# Substitutions in a minibinder against an IclR family regulator

The target is an IclR family transcriptional regulator from the Acinetobacter calcoaceticus/baumannii complex. Its site is a largely nonpolar surface of helices, strands and loops, with several charged residues.

Target sequence: MQAGAKGVRPGWGIRQLSDISSPNISHEIRPFLYSLYEKTKETVDLSTLDDGTVLFLDRFISDQDIRSVPDVGIQYPAYSMANGKSLLSKLSNDDISALYAECILERKTSSTICDFNILIGQIKDIREGGFSYDIEEHAIGSCAIGLPLITNSKMNLAISVVS

Starting binder, 78 residues: MDFKKYLKFLVPGLEFLIDVLREHRESGKSFEEALKERFGSEPMRKFLEFLLENPELFEYFKGPNFRRYFREYKRRVQ

Computed backbone of the complex, before any changes:
Amino acid sequence: MQAGAKGVRPGWGIRQLSDISSPNISHEIRPFLYSLYEKTKETVDLSTLDDGTVLFLDRFISDQDIRSVPDVGIQYPAYSMANGKSLLSKLSNDDISALYAECILERKTSSTICDFNILIGQIKDIREGGFSYDIEEHAIGSCAIGLPLITNSKMNLAISVVS
Amino acid sequence: MDFKKYLKFLVPGLEFLIDVLREHRESGKSFEEALKERFGSEPMRKFLEFLLENPELFEYFKGPNFRRYFREYKRRVQ
Repeated sequence: MQAGAKGVRPGWGIRQLSDISSPNISHEIRPFLYSLYEKTKETVDLSTLDDGTVLFLDRFISDQDIRSVPDVGIQYPAYSMANGKSLLSKLSNDDISALYAECILERKTSSTICDFNILIGQIKDIREGGFSYDIEEHAIGSCAIGLPLITNSKMNLAISVVS
Repeated sequence: MDFKKYLKFLVPGLEFLIDVLREHRESGKSFEEALKERFGSEPMRKFLEFLLENPELFEYFKGPNFRRYFREYKRRVQ
């Protein structure tokens, strides 16, 4: 029950960084994140799913992104974010349903998808088409493309580009 | 296939998709419409050429939109 509470869990960030920051995955991905950042001039991130929220593992933040990108302690609900929807696409519909059991999908903007059936329909499309997007669903003025990574690791990873 | 090769494949694909997103946002066109208008762009061409050289990747891109664009690309490059 303490898992998923607001704030940083004891040792969680260190454990996750240790698992990802092993030279095999973290070092292999970071140069490609940088290449995307250089080519697009947009914020680029690597993320994983933590109990229905997006956990950022690595980021390159664009000069245009003046608004602070929240650090530790801010929760990013996966249903409203391109990278989050990419991460959800790796789960079964039953597992997604369990993540949001007894939860209302909170409206963040007029564009937020708050209907669970519409969300599941988008997740199905991501499983088939490979990418996700977010048109001001979590914040006005923020749009993103997300893509689930195919890895040999059991880690659920996604890359996104935020414009 | 090599994980580094896979990651190099993603870069032009994501470049292309962010350009499509910008068009969708700025013009009010549907995402699919914006995608069709950018068919044949250099990032899309690089993306499709890489898939032609790595046909095992097709199993990861099974959606009807992807299959349509891939068939169209093959037709144009013979």

Every binding verdict, like every structure here, is computed rather than measured. Each variant builds on, and is compared with, the best design so far; only improvements carry forward.

## L17G

Binder Leu17, in helix 1, rests against target Phe131 and Ile145. Is L17G neutral for binding?

Prediction: Yes, roughly neutral. Glycine only grazes target Ile145, suggesting that the leucine's packing is dispensable.

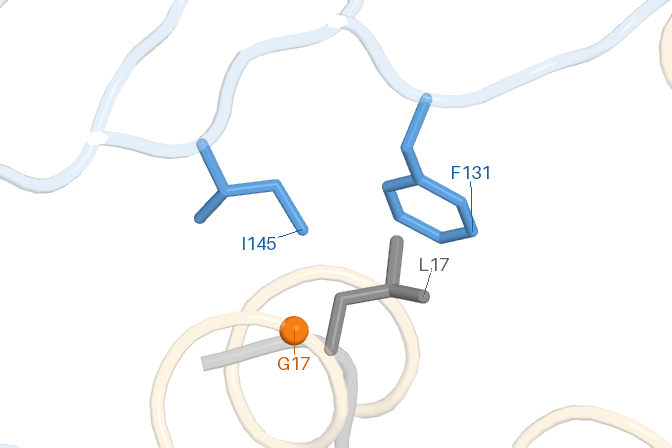
L17G beside target Phe131 and Ile145, with the old side chain gray, the new residue orange and the target's residues blue. These views use one predicted model apiece and draw its polar contacts as dashes; the description keeps to bonds found in a majority of the models.

## K8M

Binder Lys8, in helix 1, lies against target Phe32. Is the K8M variant going to bind worse?

Prediction: Yes, worse. No reliable pose emerges. Methionine keeps a long chain but lacks charge, so the charge may matter.

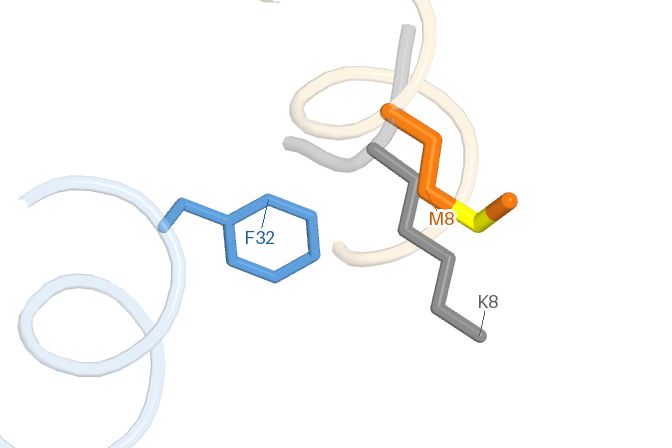
K8M beside target Phe32.

## K4M

Binder Lys4, early in helix 1, just brushes target Phe32. Would K4M hurt binding?

Prediction: Yes, it should hurt badly. The binder cannot be placed confidently, and that faint contact does not explain so large a loss.

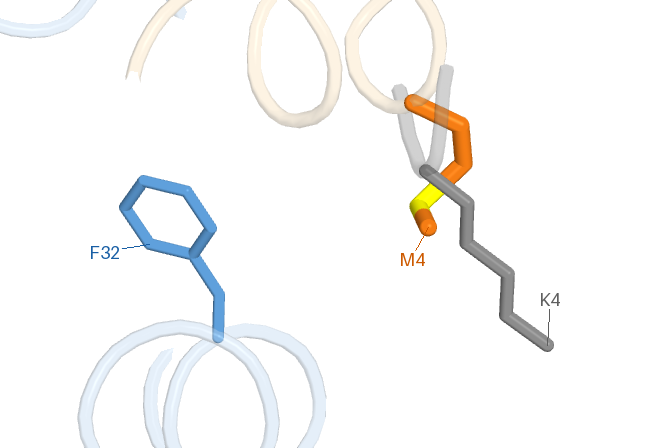
K4M beside target Phe32.

## I18M

Binder Ile18, in helix 1, nestles against target Thr40, Val161 and Ser163. Does binding survive I18M intact?

Prediction: No, it weakens. The pose is uncertain, but this spot may prefer a compact, branched side chain to a longer, flexible one.

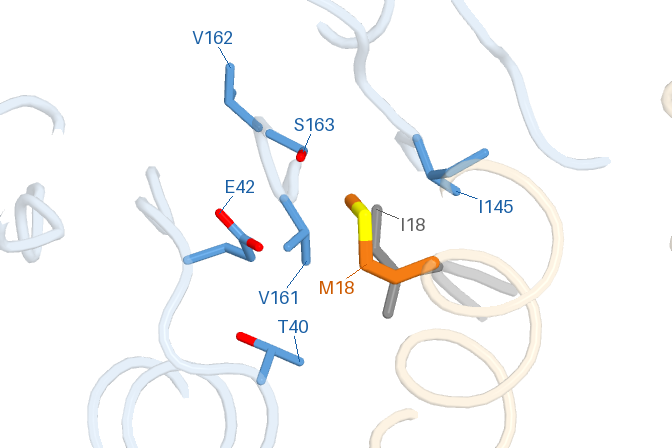
I18M among target Thr40, Ile145, Val161 and Ser163.

## L35E

Binder Leu35, in helix 2, makes no lasting target contact. Does L35E cost any binding?

Prediction: No, it gains binding, and L35E is kept. Glutamate makes no lasting contact either, while binder His24 loses touch with target Ile135. The contacts leave the gain unexplained.

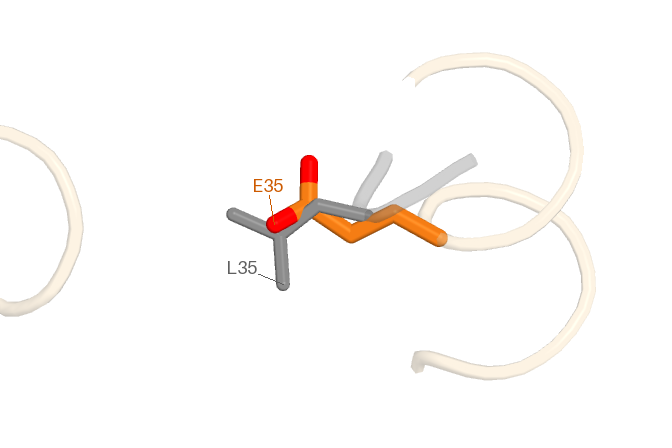
L35E, with no target residue near enough to draw.

## L17M and L21F

In binder helix 1, Leu17 meets target Phe131 and Ile145, while binder Leu21 covers target Ile135, Cys143, Ala144 and Ile145. Is L17M with L21F a neutral change?

Prediction: No, it is detrimental. Methionine adds target Tyr133, but phenylalanine loses target Ala144, and binder Ile18 and Arg25 each shed some packing. The ring may be too bulky, though neither substitution is tested alone.

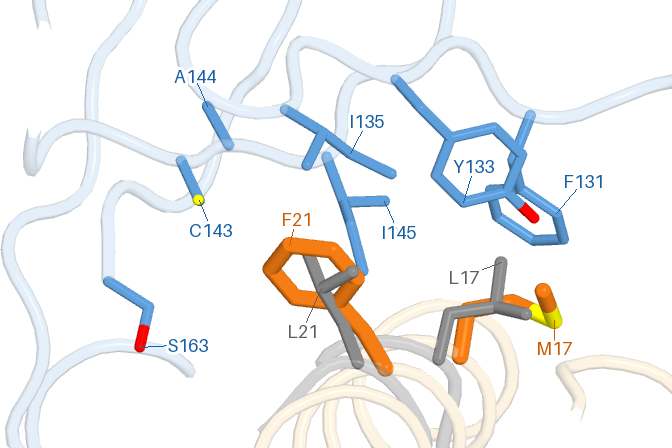
L17M and L21F near target Phe131, Tyr133, Ile135, Cys143 and Ile145.

## Y6A

Binder Tyr6, in helix 1, touches target Leu149 and Ile150 and hydrogen-bonds to the latter's backbone. Will the Y6A variant bind worse?

Prediction: Yes, far worse. No dependable pose is found. Alanine lacks both ring and hydroxyl, which probably anchor the helix to this target loop.

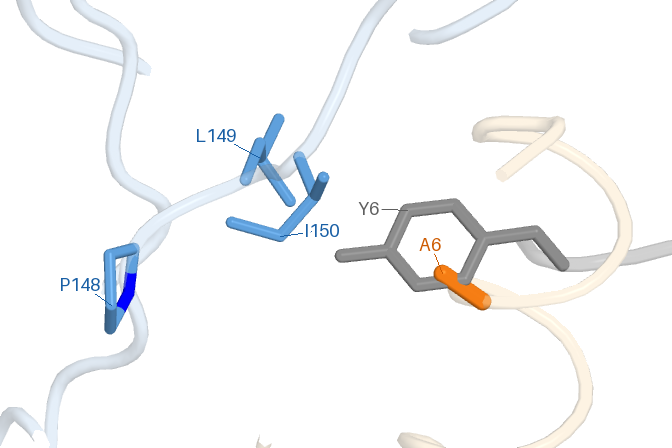
Y6A beside target Pro148, Leu149 and Ile150.

## G13Y and F31L

Binder Gly13, in helix 1, has no persistent target contact; binder Phe31, in helix 2, now touches target Tyr133. Would G13Y with F31L hurt binding?

Prediction: No, the pair should help, and both are kept. Leucine retains target Tyr133, while the new tyrosine and binder Leu14 gain contact with target Leu147. Binder Lys4 reaches target Glu28. Extra nonpolar burial may explain the gain, but the credit cannot be divided.

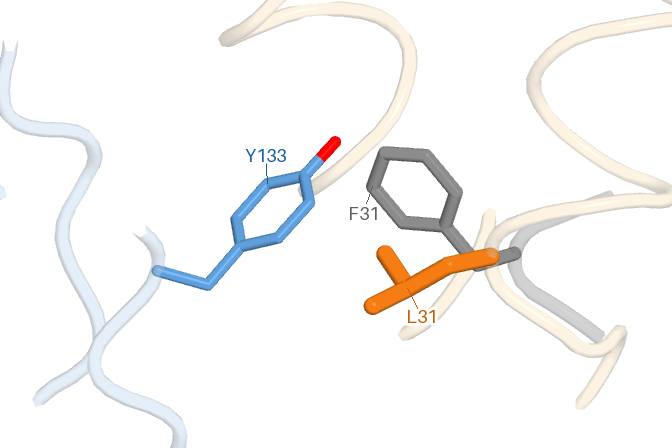
F31L beside target Tyr133.

## I18V

Binder Ile18 now touches target Thr40 and Val161. Does binding survive I18V intact?

Prediction: Yes, essentially intact. Valine keeps both contacts and adds target Ile145. Unlike methionine, it shares isoleucine's branching near the backbone, which may be what fits here.

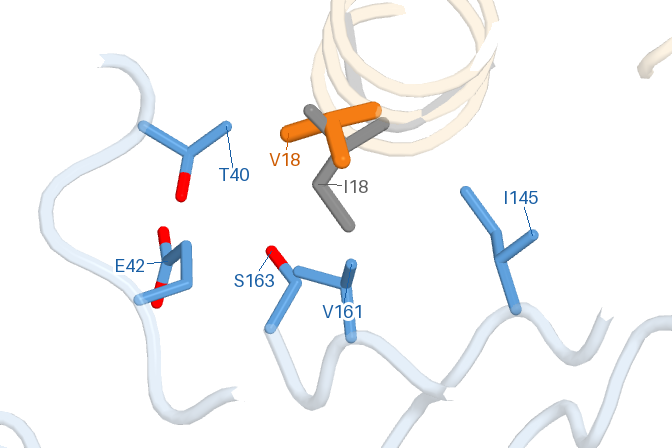
I18V among target Thr40, Ile145 and Val161.

## K4R

Binder Lys4 now lies against target Glu28 and Phe32. Does K4R cost anything in binding?

Prediction: No real cost; binding holds. Arginine keeps only target Glu28. Given the earlier methionine result, positive charge near this acidic residue plausibly matters more than packing.

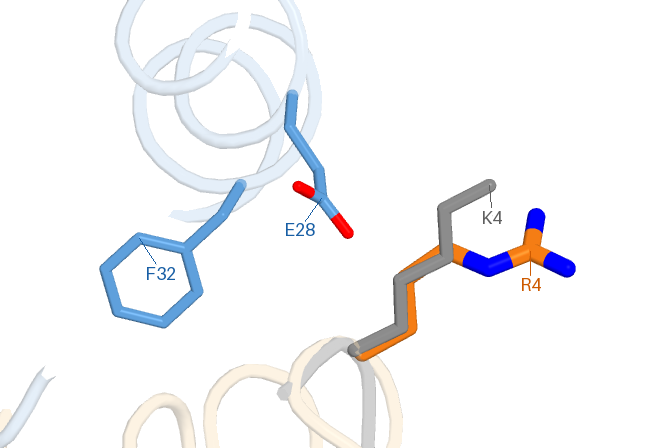
K4R beside target Glu28 and Phe32.

## V11I and L17M

Binder Val11, in helix 1, touches target Phe32 and Lys39; binder Leu17 touches target Phe131 and Ile145. Is V11I with L17M neutral for binding?

Prediction: Yes, about neutral. Isoleucine drops target Phe32, while methionine keeps both of leucine's partners. Binder Tyr13 gains a hydrogen bond and binder Arg25 loses hydrogen bonding, so the changes may cancel.

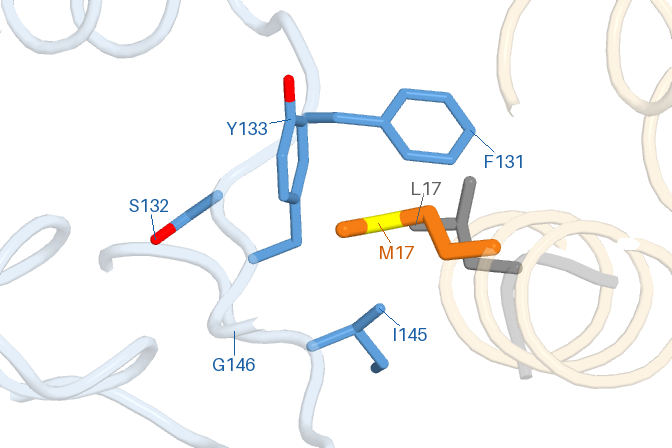
L17M near target Phe131, Tyr133 and Ile145.

## R22Q

Binder Arg22, in helix 1, forms a salt bridge with target Glu42 and a hydrogen bond to target Thr40's backbone. Is the R22Q variant going to bind worse?

Prediction: Yes, worse. Shorter, uncharged glutamine holds no stable target contact. Losing those polar links probably outweighs contacts gained elsewhere.

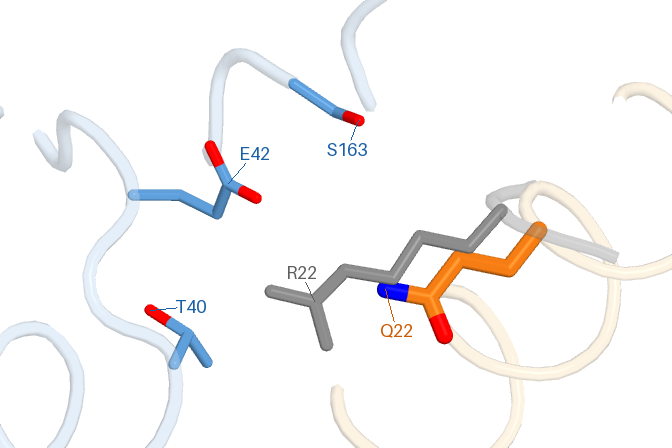
R22Q near target Thr40, Glu42 and Ser163.

## K8R

Binder Lys8 still rests on target Phe32. Would K8R hurt how the binder sticks?

Prediction: No, likely no real effect. Arginine preserves that contact. Since methionine fares worse, a positive or at least polar tip seems useful, although no salt bridge appears.

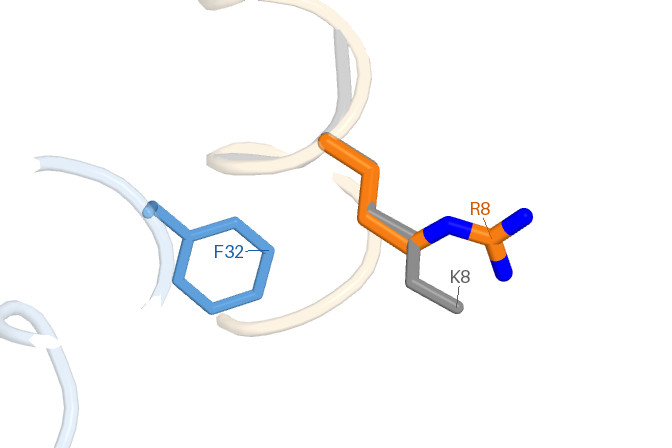
K8R beside target Phe32.

## L17G with L35E, G13Y and F31L in place

Binder Leu17 still touches target Phe131 and Ile145. Does binding survive L17G intact in this background?

Prediction: Yes, and it improves, so L17G is kept. Glycine only skims those residues, but binder Tyr13 now reaches target Phe131 and hydrogen-bonds to target Gly129's backbone. Binder Leu7 adds target Leu149. Removing leucine may let the tyrosine settle, which would explain the neutral result when that tyrosine is absent.

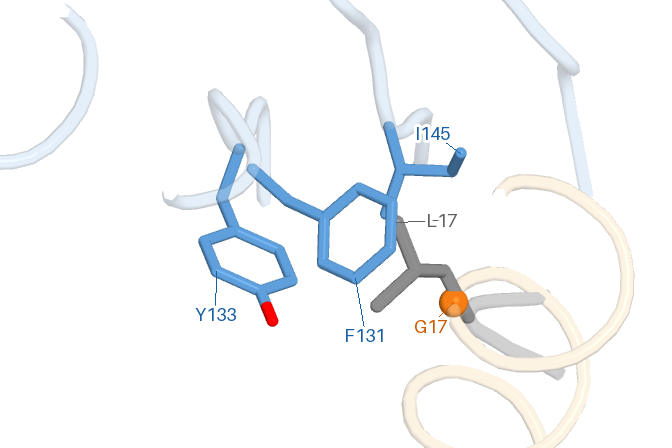
L17G near target Phe131, Tyr133 and Ile145.

## L31Y and Y60R

Binder Leu31 touches target Tyr133. Binder Tyr60, in helix 4, leans on target Ile150 and shares a backbone hydrogen bond with target Gly129. Does L31Y with Y60R cost any binding?

Prediction: Yes, some binding is lost. Those contacts all persist, and the new tyrosine adds a hydrogen bond to target Tyr133. The contacts neither explain the loss nor single out a substitution.

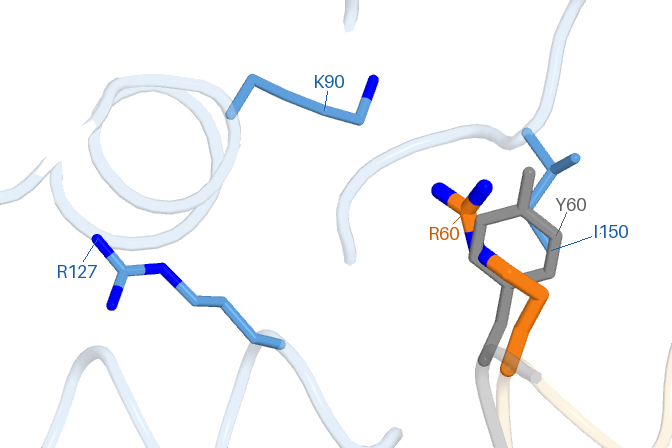
Y60R near target Lys90, Arg127 and Ile150.

## G63P

Binder Gly63, in a loop, now only grazes target Glu128. Is G63P a neutral change?

Prediction: No, it is detrimental. Proline lightly brushes target Glu128, Gly129 and Gly130, while binder Leu7, Phe61 and Phe66 lose contacts. Its rigid ring may prevent a loop shape that glycine allows.

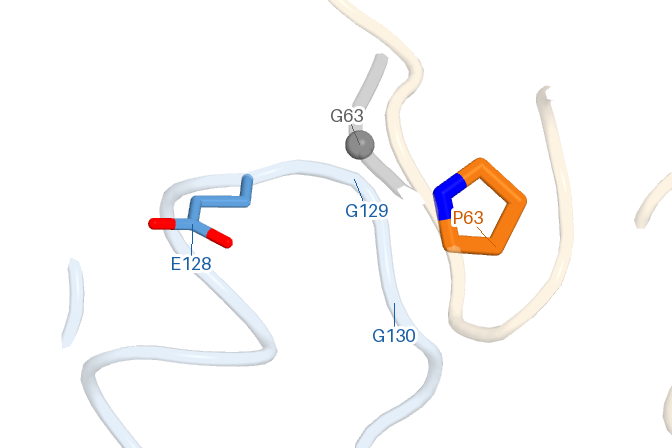
G63P near target Glu128, Gly129 and Gly130, with the old binder overlaid on the new pose.

## What this target wants from a binder

The best design overall carries G13Y, L17G, F31L and L35E. Its interface is confidently modelled, and it is predicted to bind far better than the start.

Final sequence: MDFKKYLKFLVPYLEFGIDVLREHRESGKSLEEAEKERFGSEPMRKFLEFLLENPELFEYFKGPNFRRYFREYKRRVQ

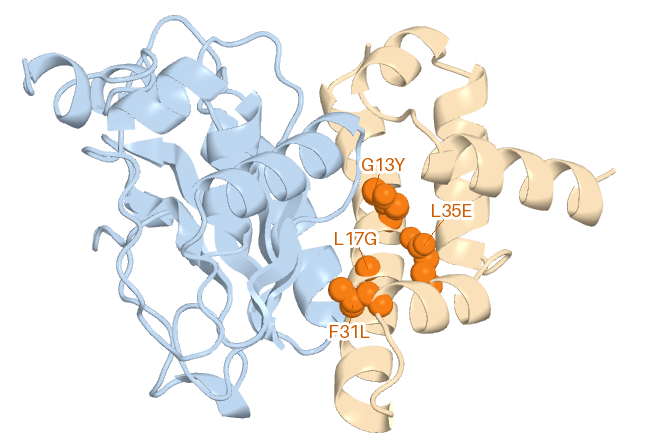
The final complex, with the target pale blue, the binder pale orange and the changed side chains as orange spheres.

The predictions favor an interface carried mainly by binder helix 1. Its nonpolar face includes Phe3, Leu7, Val11, Leu14 and Leu21, with isoleucine or valine at position 18. Binder Tyr6 and Tyr13 combine ring packing with hydrogen bonds to target loop backbones, and glycine at binder position 17 is favored in the background containing Tyr13.

Around that face, the predictions favor lysine or arginine at binder positions 4 and 8, arginine at 22 facing target Glu42, and glycine in the binder loop at 63. Glutamate at binder position 35 helps for unclear reasons.

They disfavor methionine at binder positions 4, 8 and 18, alanine at 6, glutamine at 22 and proline at 63, as well as the pairs L17M with L21F and L31Y with Y60R.